Scientist: The target is serine acetyltransferase from Bacteroides caccae, possibly only one domain of it.
Target sequence: MPLNTSIGEGLYLGHHGPVVINQGAVIGANCNIAQNVTIGMENRGLRKGCPAIGDKVLIGAGAVVVGKVSIGDDVMIAPNAFVNCNVPSHTVVFGNPCILKHRDHATEGYIK
Starting antibody Fv, with heavy (H:) and light (L:) chains each numbered straight through: VH: QVQLLESGAVLARPGTSVKISCKASGFTFNFRNLHWVKQRPGQGLEWIGGNDANDAEIMYDPKFQGRVTITADTSTSTVFMELSSLRSEDTAVYYCARLSPTTPGYWGQGTLVTVSS VL: DIQMTQSPSSLSASVGDRVTITCKASQDIDNELSWYQQKPEKAPKSLIYYGDHLADGVPSRFSGSGSGTDYTLTISSLQPEDFATYYCLQLYSSLLTFGGGTKVEIK

A model of the two together, with the target as the first chain:
Amino acid sequence: MPLNTSIGEGLYLGHHGPVVINQGAVIGANCNIAQNVTIGMENRGLRKGCPAIGDKVLIGAGAVVVGKVSIGDDVMIAPNAFVNCNVPSHTVVFGNPCILKHRDHATEGYIK
Amino acid sequence: QVQLLESGAVLARPGTSVKISCKASGFTFNFRNLHWVKQRPGQGLEWIGGNDANDAEIMYDPKFQGRVTITADTSTSTVFMELSSLRSEDTAVYYCARLSPTTPGYWGQGTLVTVSS
Amino acid sequence: DIQMTQSPSSLSASVGDRVTITCKASQDIDNELSWYQQKPEKAPKSLIYYGDHLADGVPSRFSGSGSGTDYTLTISSLQPEDFATYYCLQLYSSLLTFGGGTKVEIK
Repeated sequence: MPLNTSIGEGLYLGHHGPVVINQGAVIGANCNIAQNVTIGMENRGLRKGCPAIGDKVLIGAGAVVVGKVSIGDDVMIAPNAFVNCNVPSHTVVFGNPCILKHRDHATEGYIK
Repeated sequence: QVQLLESGAVLARPGTSVKISCKASGFTFNFRNLHWVKQRPGQGLEWIGGNDANDAEIMYDPKFQGRVTITADTSTSTVFMELSSLRSEDTAVYYCARLSPTTPGYWGQGTLVTVSS
Repeated sequence: DIQMTQSPSSLSASVGDRVTITCKASQDIDNELSWYQQKPEKAPKSLIYYGDHLADGVPSRFSGSGSGTDYTLTISSLQPEDFATYYCLQLYSSLLTFGGGTKVEIK
């Protein structure tokens, strides 16, 4: 069975810049993906596979989400973050290597 | 809200098949985190099968391999479980659930399947 | 196949008691463990996900802790509505495994 990208309702693309999404990735509802974002697969190691992204996820400009990771709901991924780990719901993620901080309503003001 | 609404109770005879459904609604529509869970009267929870969002392949507990088939209809946001060659020990409540390591779980109300002659 | 050993299988407690329930996995499951509460004739309800994250609307007297193979659910001060059966679930493997359950009964 071929892998296909599954994208939930309400996806917002904030700019017309390039966005690269591997077809094996899954993206939930009400996500906001900025320009120059990569959602890619990993071909090696424990994270071999594609990302699964939940609902109400903001992905900032230039961020990379890669490998077999599970991203929860209400997650803000800061610009240029490199995300190669699981991210629980209600989290702000930033940096490379990424740092996770709990934040209730992490996407408030960015996702309607 | 994610809501999971299961089909109604079923009375079946041994040796037959049953197909039950689970309709997802709300603002989330992703059948890849949907799983089926069995609970016999007075017993614990037992995973039957499903797939997580990262994998396209449906996995089954070996105890059910060969008798259970999980399918989905994305146009109706519905996941199905068909269990064949029914036995008395298949009498149970069958839950559908949306399960992920990074989110809370969401559960249907359960479908009672009764297998009796 | 990852084995989940949940203990105790049952316990008796009084309102106000501190209750501790444990789950031990047969291998490291990297915090990919959830806790559920189930009352008679009801569907399970999510309490804790990702080892120690409290689900929305769950009272703060519930907490999860642990890492690796050993995980704990704690109820800091048991309330009348907390008499129920509790289950852990590992979600690290594509083959999901529940713990055997812990029935919490009134003393």
The structures, and whether each change helps or hurts binding, are computed predictions that no measurement has confirmed.

Scientist: Give a verdict on the first round, tyrosine in place of H:Asp55 with threonine in place of L:Ser94: tighter, looser, or same binding?

Colleague: Looser, by a wide predicted margin, so the parent stays as it is. H:Asp55, in CDR-H2, has no lasting contact with the enzyme, and L:Ser94, in CDR-L3, only grazes its Lys68. The model finds no placement it trusts for the altered antibody, so the contacts don't explain the fall.

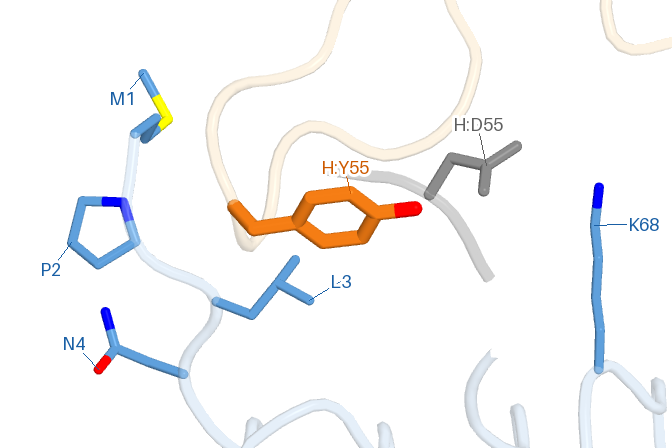
Tyrosine in place of H:Asp55, laid onto the earlier pose near target Met1, Pro2, Leu3, Asn4 and Lys68, with the old side chain gray, the new one orange and the target blue. Dashes in these pictures mark polar contacts in a single prediction; the text goes by what most predictions agree on, which may be fewer bonds.

Scientist: Is serine in place of H:Thr102 a favourable change for binding the target?

Colleague: No, it is predicted to be strongly unfavourable, and threonine stays. In the parent, H:Thr102 sits in CDR-H3 against the enzyme's Ser70, Asn86, Val87 and Pro88. Its side chain hydrogen-bonds to Ser70, while its backbone pairs with Ser89. Serine keeps the hydroxyl but lacks the methyl group, so lost packing may be part of the cost. The new pose is too uncertain to show it.

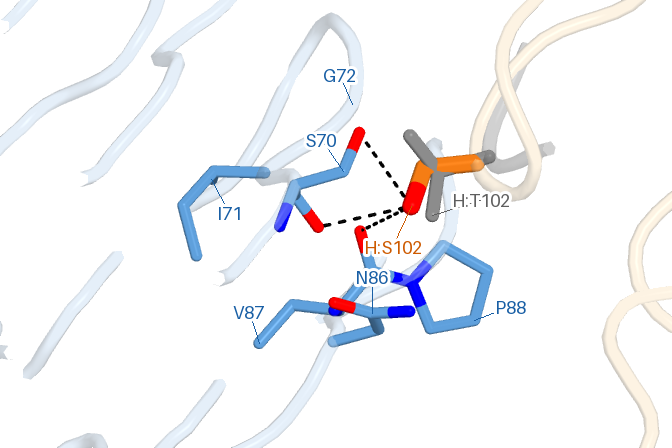
Serine in place of H:Thr102, with target Ser70, Ile71, Gly72, Asn86, Val87 and Pro88.

Scientist: What's the effect on binding of asparagine in place of H:Thr28 plus tyrosine in place of L:Asp30?

Colleague: Negative, and heavily so in the prediction; neither replacement is kept. In the parent, H:Thr28 of CDR-H1 hydrogen-bonds to the enzyme's Asp55, and L:Asp30 of CDR-L1 forms a salt bridge with its Arg47. Tyrosine has no negative charge to offer that arginine, which probably hurts. Still, the two changes come together and the new pose is unreliable, so the blame can't be divided.

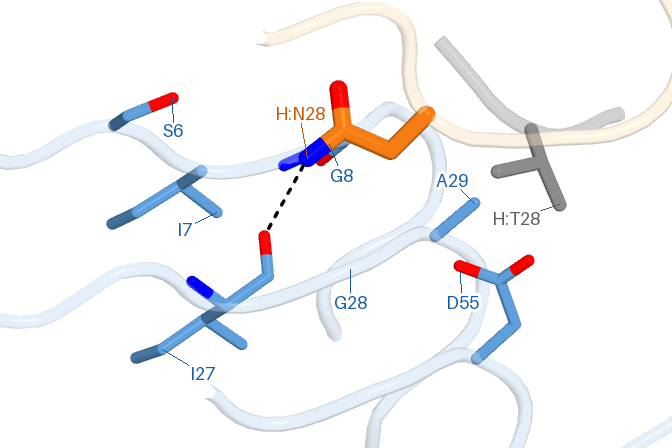
Asparagine in place of H:Thr28, with target Ser6, Ile7, Gly8, Ile27, Gly28, Ala29 and Asp55.

Scientist: Tyrosine in place of H:Arg32, with valine in place of H:Ala56: tighter, looser, or same?

Colleague: Much looser, as predicted, and the parent is unchanged. H:Arg32 in CDR-H1 lies against the enzyme's Val26, whereas H:Ala56 in CDR-H2 has no stable partner there. With no dependable pose for the pair, the contacts can't say which replacement does the harm.

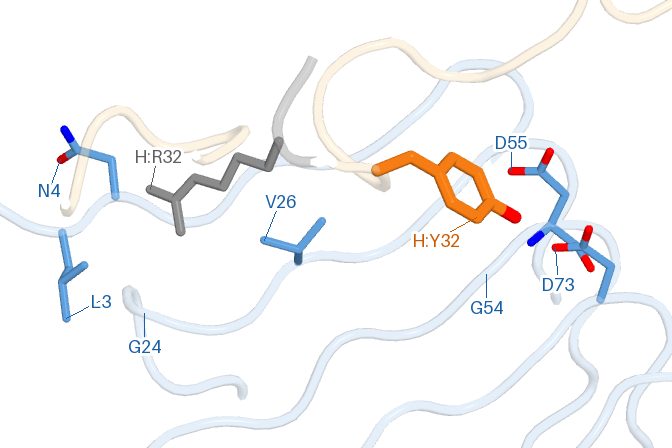
Tyrosine in place of H:Arg32, laid onto the earlier pose near target Leu3, Asn4, Gly24, Val26, Gly54, Asp55 and Asp73.

Scientist: Is glycine in place of L:Tyr50 favourable?

Colleague: No, the prediction is clearly unfavourable, with a large drop, so tyrosine remains. L:Tyr50, in CDR-L2, rests against the enzyme's Asn86 and Pro88. Glycine has no side chain to cover them, and that lost surface is a likely reason for the drop, although the model can't place the variant with confidence.

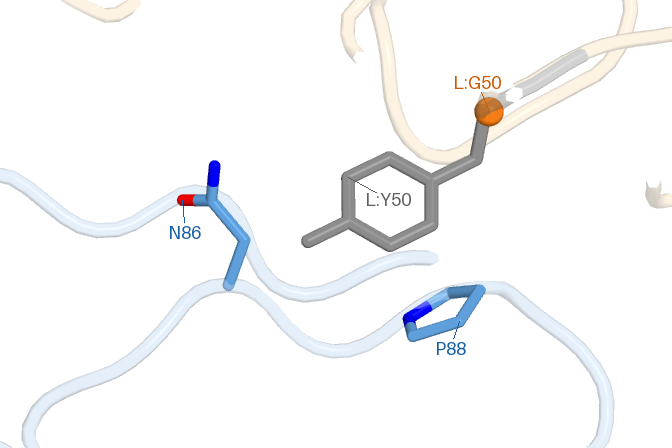
Glycine in place of L:Tyr50, laid onto the earlier pose near target Asn86 and Pro88.

Scientist: What does histidine in place of H:Asn54 do to binding?

Colleague: Positive: binding is predicted to improve, and histidine joins the parent. H:Asn54, in CDR-H2, hydrogen-bonds to the enzyme's backbone at Cys50 and Val69 and lies against Lys68. Histidine keeps only the Val69 bond but covers Ala52, Lys68 and Ser70. Its larger ring probably fills this patch better. Elsewhere, H:Arg98 gains a salt bridge with the enzyme's Asp55, while H:Thr102 loses its bond to Ser70.

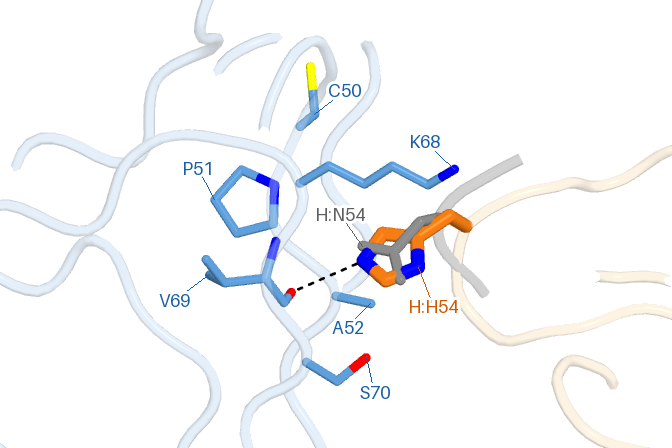
Histidine in place of H:Asn54, with target Cys50, Pro51, Ala52, Lys68, Val69 and Ser70.

Scientist: On that new parent, arginine in place of H:Ala56: tighter, looser, or same?

Colleague: About the same, by prediction, so alanine stays. Alanine has no lasting contact here, and arginine only brushes the enzyme's Asn4, Ser6, Gln23 and Gly24. A long, charged side chain without a firm partner probably adds little.

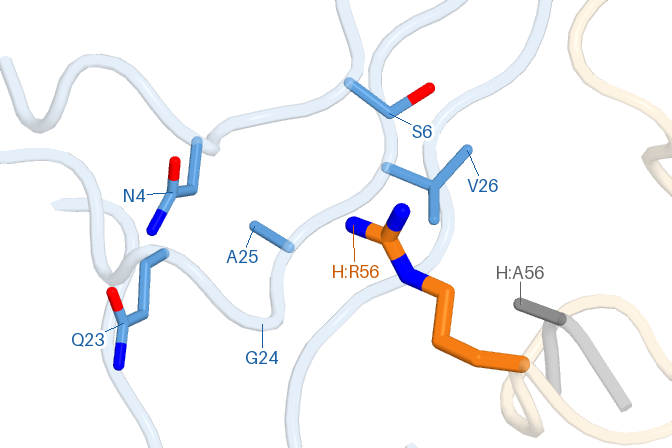
Arginine in place of H:Ala56, with target Asn4, Ser6, Gln23, Gly24, Ala25 and Val26.

Scientist: Is tryptophan in place of L:Tyr50 a favourable change?

Colleague: No, it is predicted to be very unfavourable, and tyrosine is retained. Tryptophan still covers the enzyme's Asn86 and Pro88, so the local contacts don't explain the loss. H:His54 shifts too, swapping its bond to the Val69 backbone for bonds to the Cys50 backbone and Ser70. The extra bulk may fit poorly, but that is only an inference.

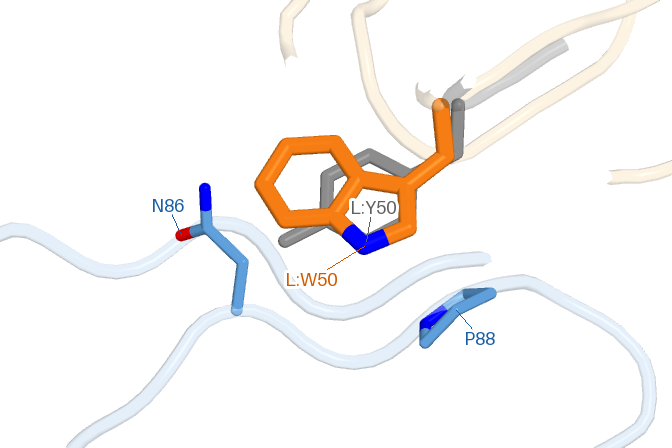
Tryptophan in place of L:Tyr50, with target Asn86 and Pro88.

Scientist: And the effect of histidine in place of H:Thr28?

Colleague: Neutral, on the prediction, so the parent keeps threonine. In this parent, H:Thr28 bonds to the enzyme's Glu9. Histidine bonds to Ser6 instead and lies against Gly8 and Gly28. H:His54 also rearranges, and H:Arg98 loses its salt bridge with Asp55. The gains and losses plausibly offset each other.

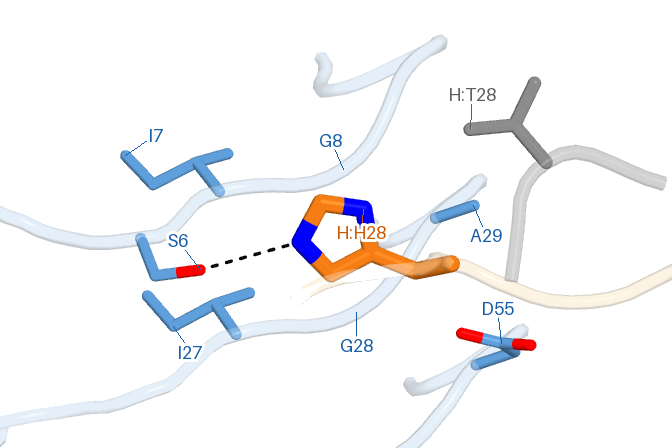
Histidine in place of H:Thr28, with the old antibody laid onto the new pose and target Ser6, Ile7, Gly8, Ile27, Gly28, Ala29 and Asp55.

Scientist: Serine in place of H:Thr28 together with valine in place of H:Thr102: tighter, looser, or same?

Colleague: Tighter, the model predicts, and both replacements enter the parent. H:Ser28 rests on the enzyme's Gly28 and Ala29, and its backbone bonds to Asp55. H:Val102 keeps the backbone pairing with Ser89 and covers Ser70, Gly72, Val87 and Pro88, giving up Asn86. A nonpolar side chain plausibly suits Val87 and Pro88. H:His54 now reaches Pro51 and the Cys50 backbone, while H:Arg98 loses Asp55. The pair shares the credit.

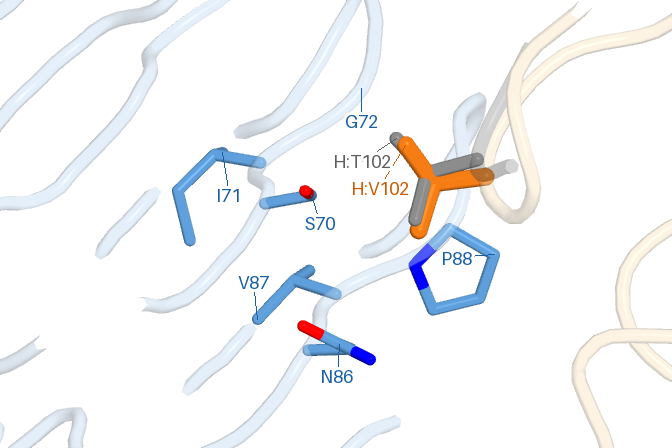
Valine in place of H:Thr102, with target Ser70, Ile71, Gly72, Asn86, Val87 and Pro88.

Scientist: From there, is glycine in place of H:Arg98 with serine in place of H:Pro104 favourable?

Colleague: No, it is predicted to be unfavourable, and neither is adopted. In the current parent, H:Arg98 in CDR-H3 forms a salt bridge with the enzyme's Asp73, and H:Pro104 just meets Ser89. Both contacts vanish, and H:Ser28 loses its hold on Gly28 and Asp55. Glycine can't replace arginine's positive charge, a probable factor, though the two changes aren't separated.

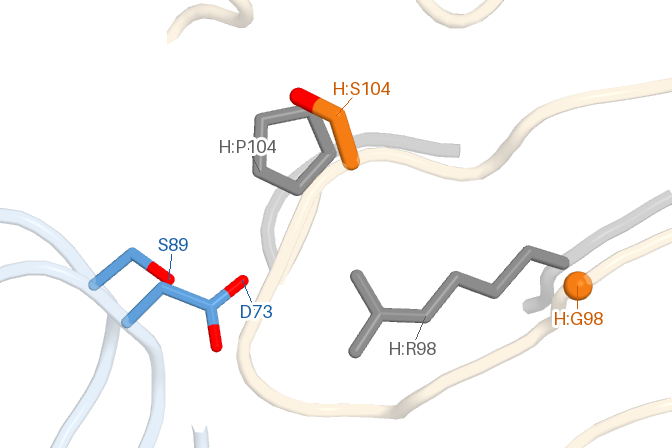
Glycine in place of H:Arg98 and serine in place of H:Pro104, with target Asp73 and Ser89.

Scientist: What's the effect of arginine in place of H:Ala56 on this newer parent?

Colleague: Neutral again, as computed, and alanine stays. Neither side chain keeps a stable contact with the enzyme, which fits the lack of change.

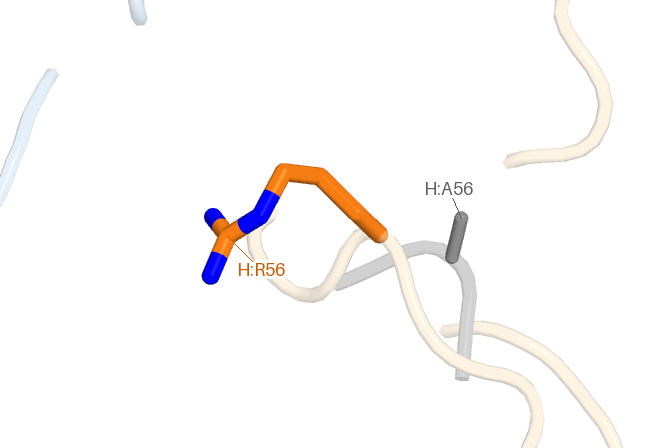
Arginine in place of H:Ala56, with no target residue close enough to be drawn.

Scientist: Histidine in place of H:Arg32: tighter, looser, or same?

Colleague: Looser, according to the prediction, so arginine is kept. Histidine actually sits more firmly against the enzyme's Val26, so the local contact doesn't explain the result. Farther away, L:Tyr49 loses its hydrogen bond to the Ser89 backbone, which may contribute.

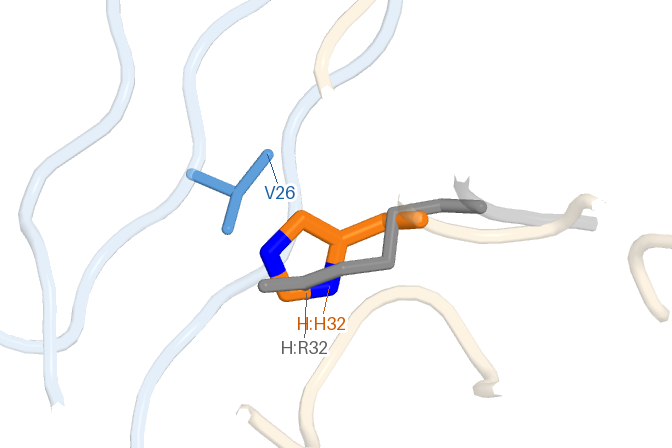
Histidine in place of H:Arg32, with target Val26.

Scientist: Is histidine in place of L:Tyr50, combined with glutamate in place of L:Asp56, favourable?

Colleague: No, unfavourable in the prediction, and the parent stands. Histidine still meets the enzyme's Pro88 but loses Asn86, perhaps because its ring is smaller than tyrosine's. L:Asp56, also in CDR-L2, sits near the like-charged Asp104; glutamate has no stable contact but keeps the negative charge. L:Tyr49 also loses its bond to Ser89. The two replacements can't be judged apart.

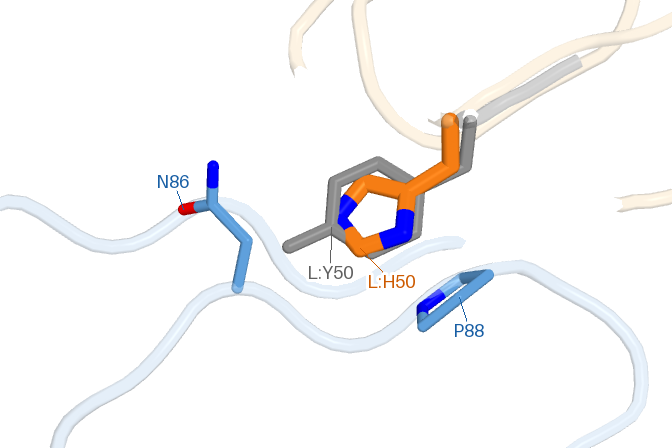
Histidine in place of L:Tyr50, with target Asn86 and Pro88.

Scientist: What do glycine in place of H:Ala53 and serine in place of H:His54 do together?

Colleague: Negative, with a large predicted loss, so both are dropped. H:Ala53 has only slight contact with the enzyme before and after. H:His54, however, bonds to the Cys50 backbone and Ser70 and covers Pro51, Ala52, Lys68 and Val69; serine retains only Lys68. Serine is probably too small to fill the space, though the paired change leaves some doubt.

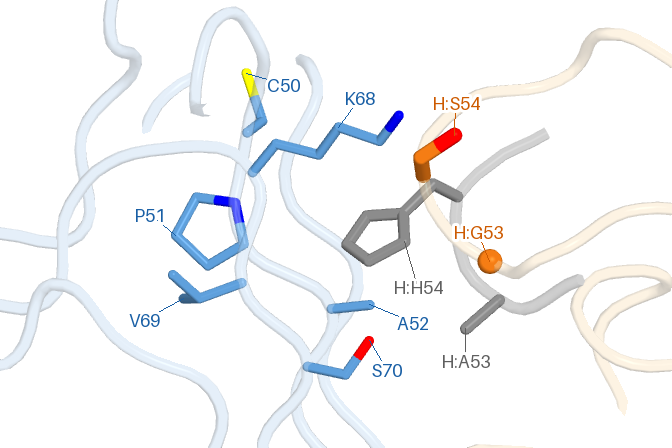
Serine in place of H:His54 and glycine in place of H:Ala53, with target Cys50, Pro51, Ala52, Lys68, Val69 and Ser70.

Scientist: Arginine in place of H:Ala53 with leucine in place of L:Tyr49: tighter, looser, or same?

Colleague: Far looser, in the model's prediction, and neither is carried forward. The arginine gains contact with the enzyme's Ala52 and a hydrogen bond to Ser70. L:Tyr49, a framework residue, covers Pro88 and Ser89 and bonds to the Ser89 backbone; leucine loses all of that. Leucine has no hydroxyl for such a bond, a likely part of the cost, but the pair isn't separated.

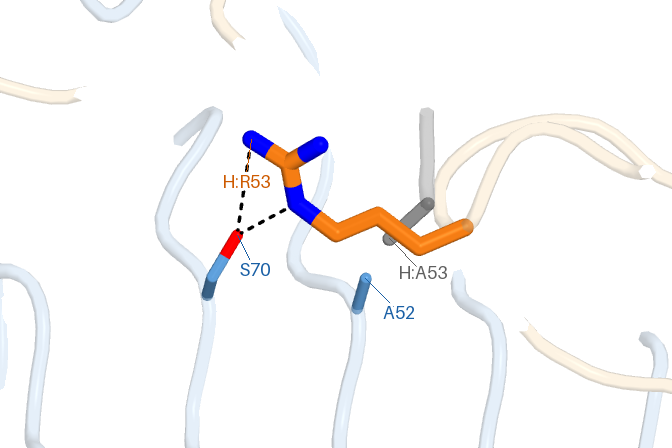
Arginine in place of H:Ala53, with target Ala52 and Ser70.

Scientist: Is asparagine in place of H:His54 with tryptophan in place of L:Glu32 favourable?

Colleague: No, strongly unfavourable as predicted, and the parent holds. Asparagine restores the starting residue and gives up histidine's ring, while tryptophan removes the acid in CDR-L1 that hydrogen-bonds to the enzyme's Asn86. Both losses plausibly matter, but the model has no reliable pose to apportion them.

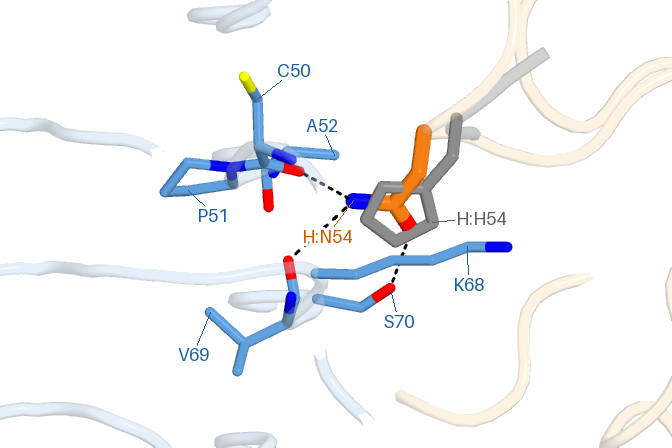
Asparagine in place of H:His54, with target Cys50, Pro51, Ala52, Lys68, Val69 and Ser70.

Scientist: With all the rounds told, which design is best overall?

Colleague: The parent from the serine-and-valine round, predicted to bind far better than the start. It carries H:Ser28, H:His54 and H:Val102, and confidence in its modelled interface is moderate.
Final design: VH: QVQLLESGAVLARPGTSVKISCKASGFSFNFRNLHWVKQRPGQGLEWIGGNDAHDAEIMYDPKFQGRVTITADTSTSTVFMELSSLRSEDTAVYYCARLSPVTPGYWGQGTLVTVSS VL: DIQMTQSPSSLSASVGDRVTITCKASQDIDNELSWYQQKPEKAPKSLIYYGDHLADGVPSRFSGSGSGTDYTLTISSLQPEDFATYYCLQLYSSLLTFGGGTKVEIK

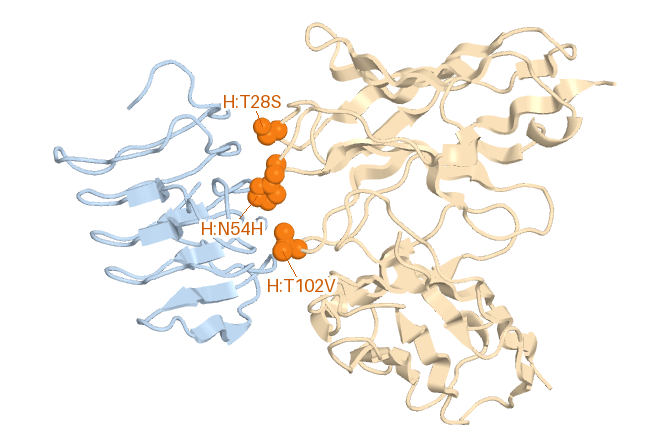
The whole final complex, with the target pale blue, the antibody pale orange and the side chains that differ from the start as orange spheres.

Scientist: So what does this target want from a binder?

Colleague: The predictions favor a medium-sized ring at H:54, over the enzyme's Cys50–Ala52 and Lys68–Ser70. Histidine beats asparagine there on its own, and serine fares badly in a pair. At H:102, against Val87 and Pro88, they favor valine, though its gain is shared with H:Ser28; serine at H:102 does poorly alone. H:28 looks more tolerant: histidine matches threonine, and small serine belongs to the winning pair.

On the light chain, keep tyrosine at L:50, facing Asn86 and Pro88. Glycine and tryptophan each fail alone, and histidine does no better in a pair. Tyrosine at L:49, which bonds to Ser89, also looks worth keeping, though it is tested only in a pair.

Charge seems to matter too: arginine at H:98 for Asp73, aspartate at L:30 for Arg47, and glutamate at L:32 for Asn86. Each is tested only alongside another change, so these lessons are tentative. Arginine at H:32 is also favored, for reasons the contacts don't make clear.

Avoid shrinking H:54 or enlarging L:50, and don't expect a long charged side chain at H:56 to help: arginine is neutral there twice.